Interviewer: The target is a carrier domain-containing protein from Microcystis, or possibly one domain of it: MTPQDPYRIKLNDLIREGISDPAIVLTADLHLEEDLGIDSLDKWELLARIEKEFNISLGWESLQKVDTVRSLYDIVSDALNNL

The starting design is a nanobody: QVQLQESGGGLVQAGGSLRLSCAASGRIDDNYIIGWFRQAPGKEREFVATVLWGDGSAVYADFVKGRFTLSRDNAKNMVYLQMNSLKPEDTAVYYCGASTSLAALRDSDEYDYWGQGTQVTVSS

This is the structural model for those sequences.
């Protein structure tokens, strides 16, 4: 394993796929909808891609809770730790 | 186990309307996703619309453009697809599918259960 956090690298790549402006620098405080333009439908598609990429189950409750990049990191980290 | 049964298909003139129903039997909980797909001869199964059972949130294919509306009736374990302003290119067999994976959204390969399909034919 590298000293980098590889799940966050992949997760950031997936987030960037949903952003119309590729020059945006992702920071944990950014809101997916308000700052990144990732609306409710885009959030569903993002979570679906994350489930597939990491082979985890997030459930519909995660869709209701995700708001910031940090909240997404936390939700994914929790799911990975419960494997 | 979930069993699905579609109904409401038929022959309709262009510009007309049909209401498709998907009856689900078995245990459906808030994590289920119920989706409508369609398949014309010689084509792959195409995403139409999907609903999240838990809160009724729905996603539609771009070609729908407000012509189709999903709804659900939790008490009856029913999902409905109201199809208005029908066009000949809407002609297909319509299938409902069910899954507990968010990845199922638009991806027919992620659906675990399928109905037998109902034919919709739109004449010009």
């Amino acid at each position: 394993m590298t000293p980098q956090d590889p799940y966050r690298i992949k997760l950031n790549d997936l987030i960037r796929e949903g952003i119309s402006d590729p020059a945006i620098v992702l920071t944990a405080d950014l809101h997916l909808e308000e700052d990144l333009g990732i609306d409710s439908l885009d959030k569903w598609e993002l979570l679906a891609r994350i489930e597939k990429e990491f082979n985890i189950s997030l459930g519909w409750e995660s869709l209701q809770k995700v708001d910031t990049v940090r909240s997404l990191y936390d939700i994914v980290s929790d799911a990975l730790n419960n494997l | 186990q979930v069993q699905l049964q579609e109904s409401g298909g038929g022959l309709v003139q262009a510009g007309g309307s049909l209401r498709l129903s998907c009856a689900a039997s078995g245990r459906i909980d808030d994590n289920y996703i119920i989706g409508w797909f369609r398949q014309a001869p010689g084509k792959e199964r195409e995403f139409v619309a999907t609903v999240l059972w838990g809160d009724g949130s729905a996603v539609y294919a771009d070609f729908v453009k407000g012509r189709f509306t999903l709804s659900r009736d939790n008490a009856k374990n029913m999902v409905y697809l109201q199809m208005n302003s029908l066009k000949p290119e809407d002609t297909a067999v319509y299938y409902c599918g069910a899954s507990t994976s968010l990845a199922a959204l638009r991806d027919s390969d992620e659906y675990d259960y399928w109905g037998q399909g109902t034919q919709v034919t739109v004449s010009s």

How does it sit on the target?

Designer: Numbering each chain sequentially, with no antibody scheme, the binder's I33, T50, L52, V59, L102 and L105 gather around target W44. Binder D30, N31 and L52 lie against a second target tryptophan, W60. In the binder's CDR3 loop, S101 and the backbone of L102 and A103 hydrogen-bond to target E51, R106 forms a salt bridge with target E45, and D107 and E110 pair with target K52.

These structures and every change in binding are computed, not measured. Each mutant is built on the best design so far, the reference, and compared with it.

Interviewer: What does L52F do in the binder's CDR2?

Designer: The modelled interface deteriorates. Leucine touches both target W44 and W60, and a rigid ring may be too bulky there. The mutant has no reliable pose, so that is an inference.

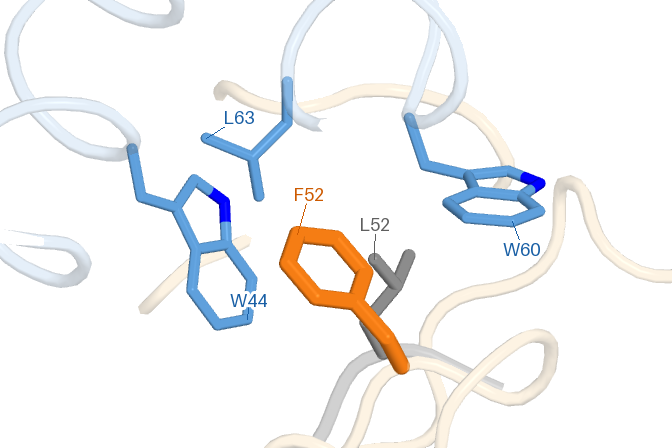
L52F beside target W44 and W60, with the old side chain gray, the new one orange and target residues blue. Here and below, any dashes link polar atoms that lie close in one sampled model; the description keeps to bonds found in a majority of the models.

Interviewer: And D30N+L105I, in CDR1 and CDR3?

Designer: This pair improves the modelled interface and becomes the reference. Asparagine drops a negative charge while staying against target W60, and isoleucine meets target W44 and E45 as leucine does. The unchanged partners don't explain the gain, and neither substitution can be credited alone.

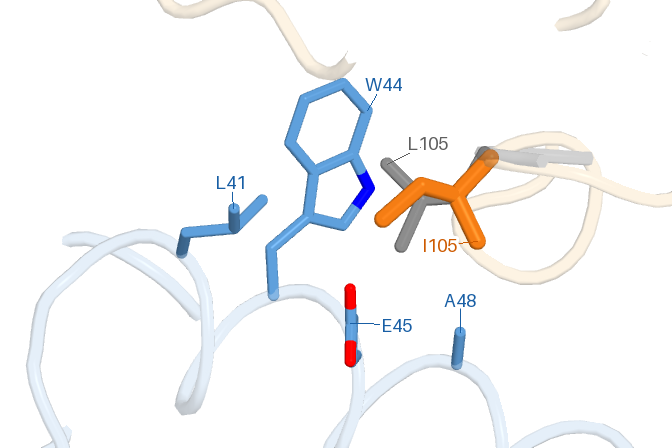
L105I near target W44 and E45.

Interviewer: How about T50S+L52P?

Designer: The modelled interface deteriorates sharply, with no dependable placement. Both original CDR2 residues rest on target W44, and the leucine also reaches W60. Serine loses a methyl group and proline constrains the backbone, so either could disturb that packing.

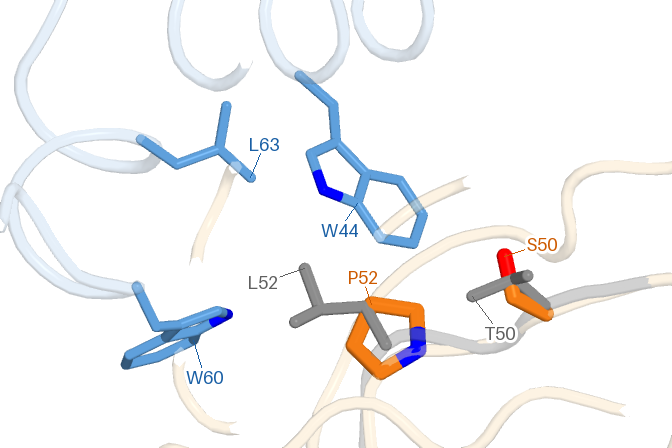
T50S+L52P laid onto the reference pose, by target W44 and W60.

Interviewer: What happens with L52A+S57R in the same loop?

Designer: They make the modelled interface deteriorate, and the pose is uncertain. Alanine probably cannot span the target tryptophans as leucine does. Binder S57 only grazes target W44, but a long, charged arginine there may bring its own cost.

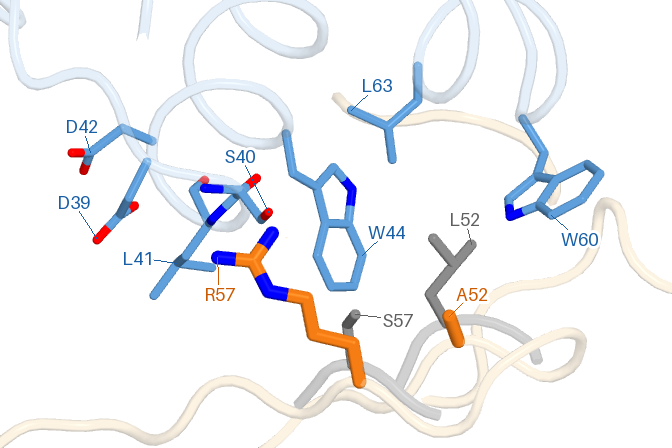
L52A+S57R laid onto the reference pose, near target D42, W44 and W60.

Interviewer: What about N31F in CDR1?

Designer: Here the modelled interface deteriorates. In this reference the asparagine just brushes target G59, W60 and E61. A ring might seem a natural partner for tryptophan, but no trustworthy pose emerges, perhaps because this edge suits something smaller and polar.

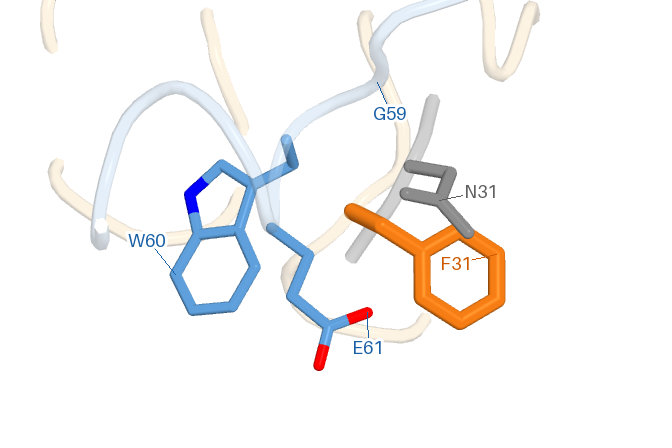
N31F beside target G59, W60 and E61.

Interviewer: And I105T+R106G in CDR3?

Designer: A large deterioration of the modelled interface follows. The isoleucine lies against target W44 and E45, and the arginine pairs with that glutamate. The new contacts are unclear, but threonine offers less nonpolar surface and glycine cannot form a salt bridge.

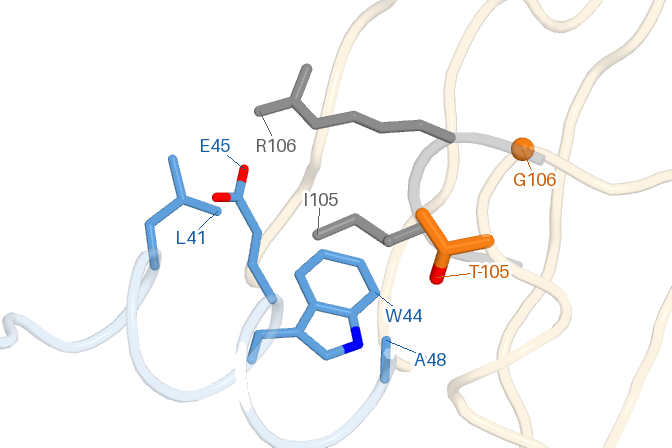
I105T+R106G near target W44 and E45.

Interviewer: How does D107V fare?

Designer: The modelled interface deteriorates. This CDR3 aspartate pairs with target K52, and valine has no charge to offer. That loss is the likely cause, though the mutant's placement is unresolved.

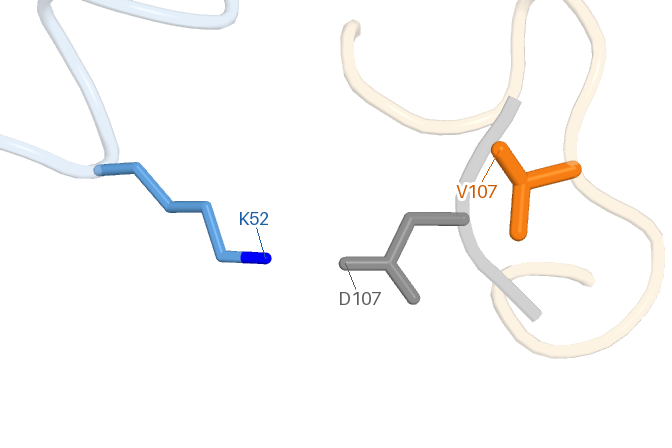
D107V beside target K52.

Interviewer: What comes of N30T+I33K?

Designer: With these CDR1 substitutions the modelled interface deteriorates badly, leaving no convincing pose. The asparagine rests on target W60 and the isoleucine on target W44. Putting lysine's charge into a nonpolar cluster is plausibly costly, although threonine may contribute.

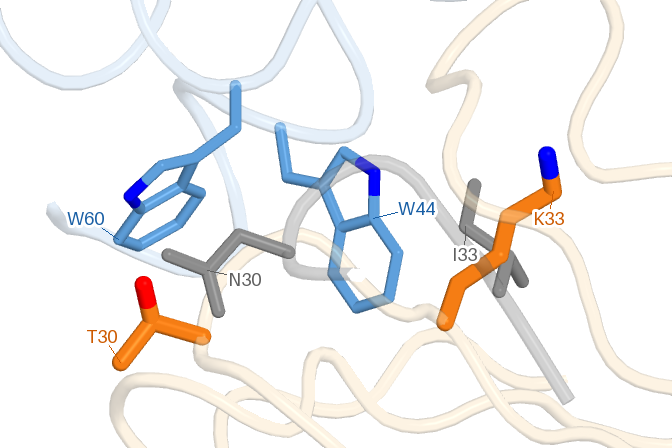
N30T+I33K by target W44 and W60.

Interviewer: And V51F in CDR2?

Designer: The modelled interface is essentially unchanged, so the reference stays. Valine and phenylalanine both merely skim target W44, suggesting that this side chain does little at the interface. Binder S57 settles against that tryptophan, without evident benefit.

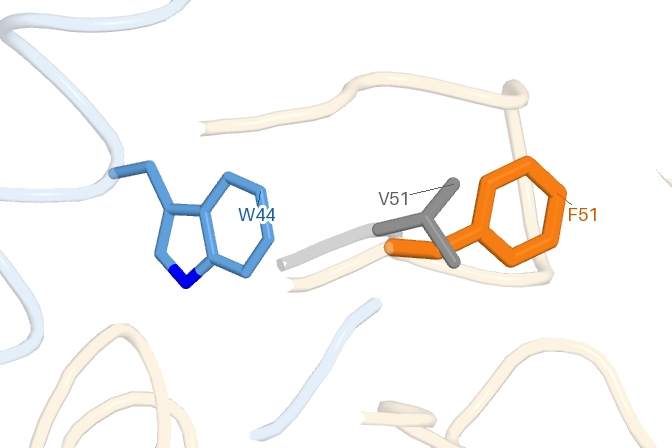
V51F near target W44.

Interviewer: What about V51I+D107G?

Designer: The modelled interface deteriorates, and the binder cannot be placed with confidence. The valine has little contact to lose, whereas glycine removes the bridge to target K52. Given D107V, the missing charge is the likelier explanation.

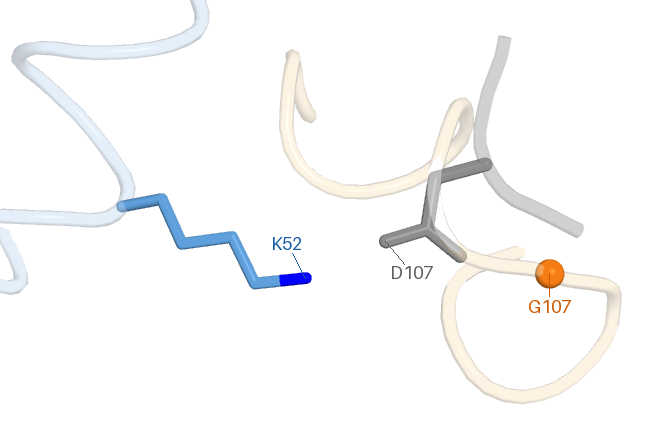
D107G laid onto the reference pose, beside target K52.

Interviewer: How does G54F+L102I turn out?

Designer: It brings a steep deterioration in the modelled interface. Binder G54, in CDR2, hardly reaches target W60, while binder L102 nestles among target W44, L47, A48, E51 and G59. Either the added ring or isoleucine's branching near the backbone could spoil the fit, and no firm pose shows which.

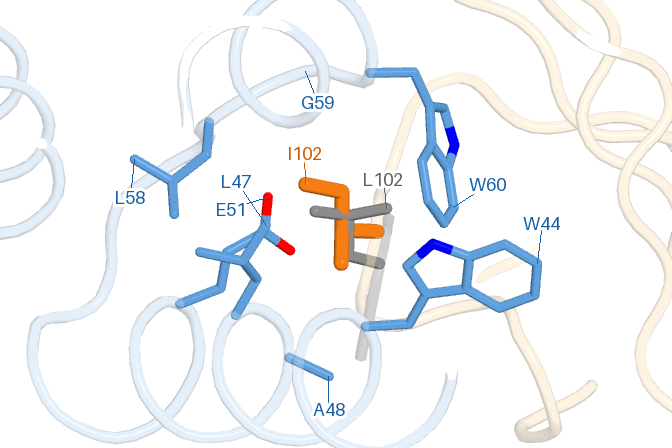
L102I among target W44, L47, A48 and E51.

Interviewer: And L102F alone?

Designer: The modelled interface deteriorates. Phenylalanine keeps leucine's nonpolar character but is larger and flatter. Its contacts are uncertain, yet the result suggests that the pocket beside target W44 selects for shape too.

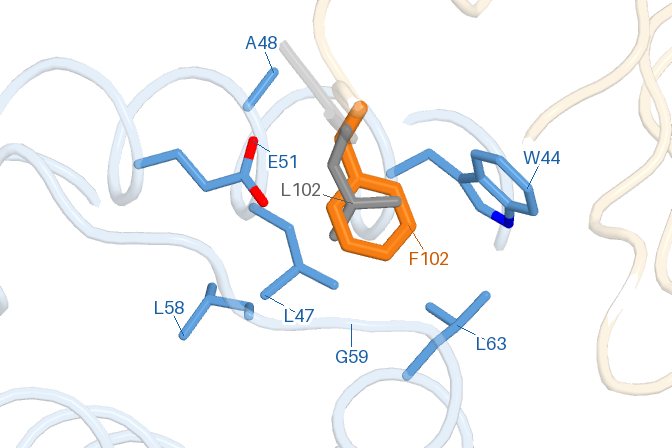
L102F among target W44, L47, A48 and E51.

Interviewer: What does L102E do?

Designer: The modelled interface deteriorates severely, with no credible pose. In leucine's place, glutamate would bring a negative charge next to target L47 and E51, probably suiting neither the nonpolar neighbour nor the acidic one.

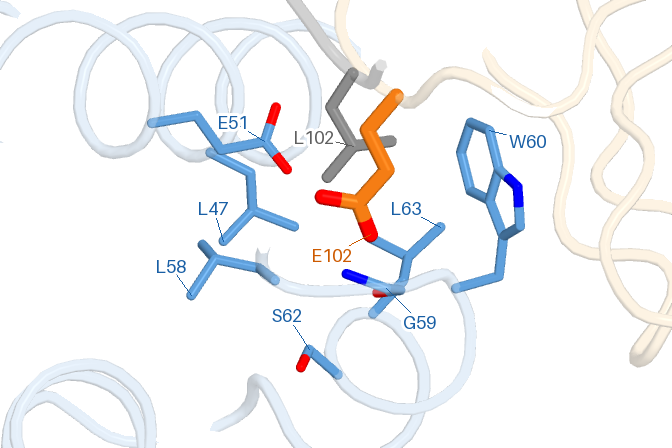
L102E near target L47, E51 and G59.

Interviewer: What about G54A+S108G?

Designer: The modelled interface improves, and both substitutions join the reference. Alanine rests on target W60, which glycine scarcely reaches, and binder D55 now lies against it too. CDR3 position 108 has no lasting target contact before or after, and binder E110 loses its salt bridge to target K52. The added packing may outweigh that loss, but neither substitution is tested alone.

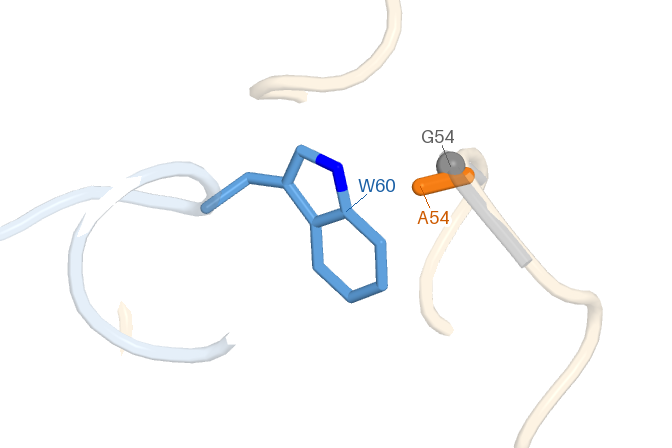
G54A beside target W60.

Interviewer: And N31R+T50D?

Designer: Together they make the modelled interface deteriorate greatly. In this reference the asparagine hydrogen-bonds to the backbone of target W60, and the threonine lies on target W44. The mutant's pose is doubtful, but arginine may break that bond, and aspartate would put charge against an aromatic ring.

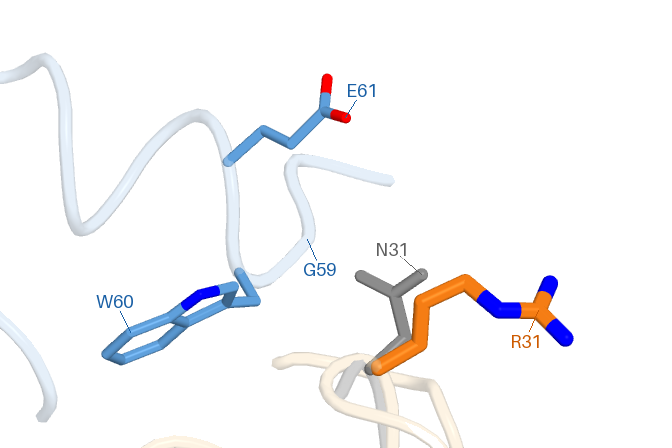
N31R laid onto the reference pose, by target G59, W60 and E61.

Interviewer: How about L52F+A103S?

Designer: The deterioration in the modelled interface is large, and the pose is unsettled. L52F is already unfavorable alone in the starting design. Binder A103 bonds to target E51 through its backbone and leans on target K52, so a polar serine may add a further penalty.

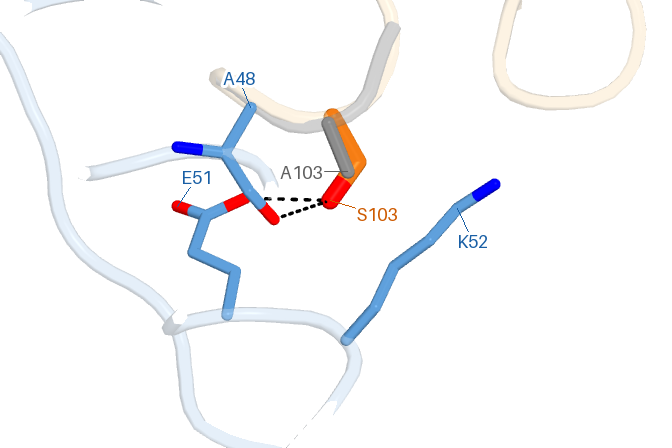
A103S near target A48, E51 and K52.

Interviewer: What follows from T50R+R106H?

Designer: The modelled interface deteriorates heavily, with no secure placement. Arginine is probably too long for threonine's spot against target W44. Histidine, shorter than arginine and mostly neutral, is unlikely to keep the bridge to target E45.

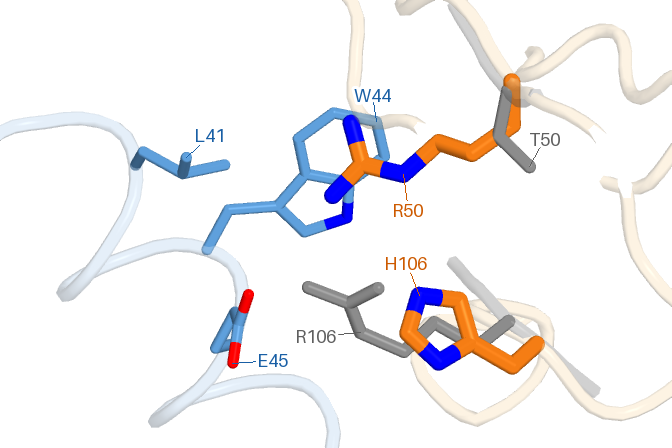
T50R+R106H laid onto the reference pose, near target W44 and E45.

Interviewer: And S101R in CDR3?

Designer: The modelled interface improves greatly, making this mutant the reference. Serine hydrogen-bonds to target E51. Arginine instead lies along that glutamate and hydrogen-bonds to target S57 and the backbone of target I56. Its length appears to let it pack against the helix while reaching the adjoining loop.

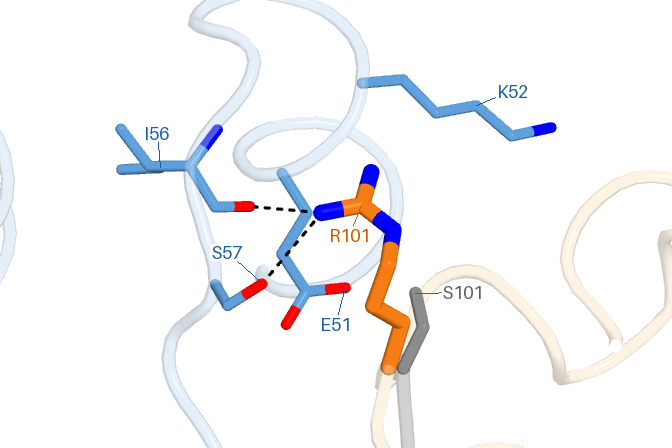
S101R with target E51, K52, I56 and S57.

Interviewer: Which design is best overall?

Designer: The one carrying D30N+G54A+S101R+L105I+S108G, whose confidently modelled interface is greatly improved over the start: QVQLQESGGGLVQAGGSLRLSCAASGRIDNNYIIGWFRQAPGKEREFVATVLWADGSAVYADFVKGRFTLSRDNAKNMVYLQMNSLKPEDTAVYYCGASTRLAAIRDGDEYDYWGQGTQVTVSS

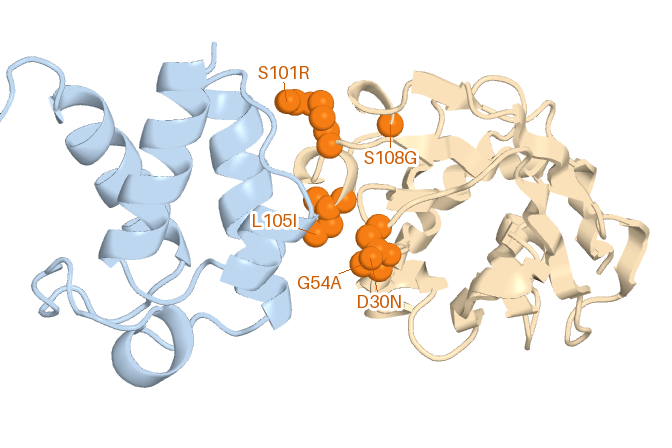
The final complex, with the target pale blue, the binder pale orange and the substituted side chains as orange spheres.

Interviewer: So what does this target want from a binder?

Designer: The predictions favor close, largely nonpolar packing around target W44, supplied by binder I33, T50, L52, V59, L102 and I105. Leucine is preferred at binder positions 52 and 102 over every alternative tried. Around target W60, they favor modest side chains, binder N30, N31 and A54, although the evidence for positions 30, 54 and 105 comes from paired substitutions.

In CDR3, they favor a long hydrogen-bond donor, R101, reaching target I56 and S57, and a small A103 whose backbone meets target E51. They also favor complementary charges, with binder R106 facing target E45 and binder D107 facing target K52.

They argue against phenylalanine at binder positions 31, 52 and 102, an acid at 102, and removing the acid at 107. Less directly, the paired mutants warn against charge at binder positions 33 and 50, and against giving up the arginine at 106.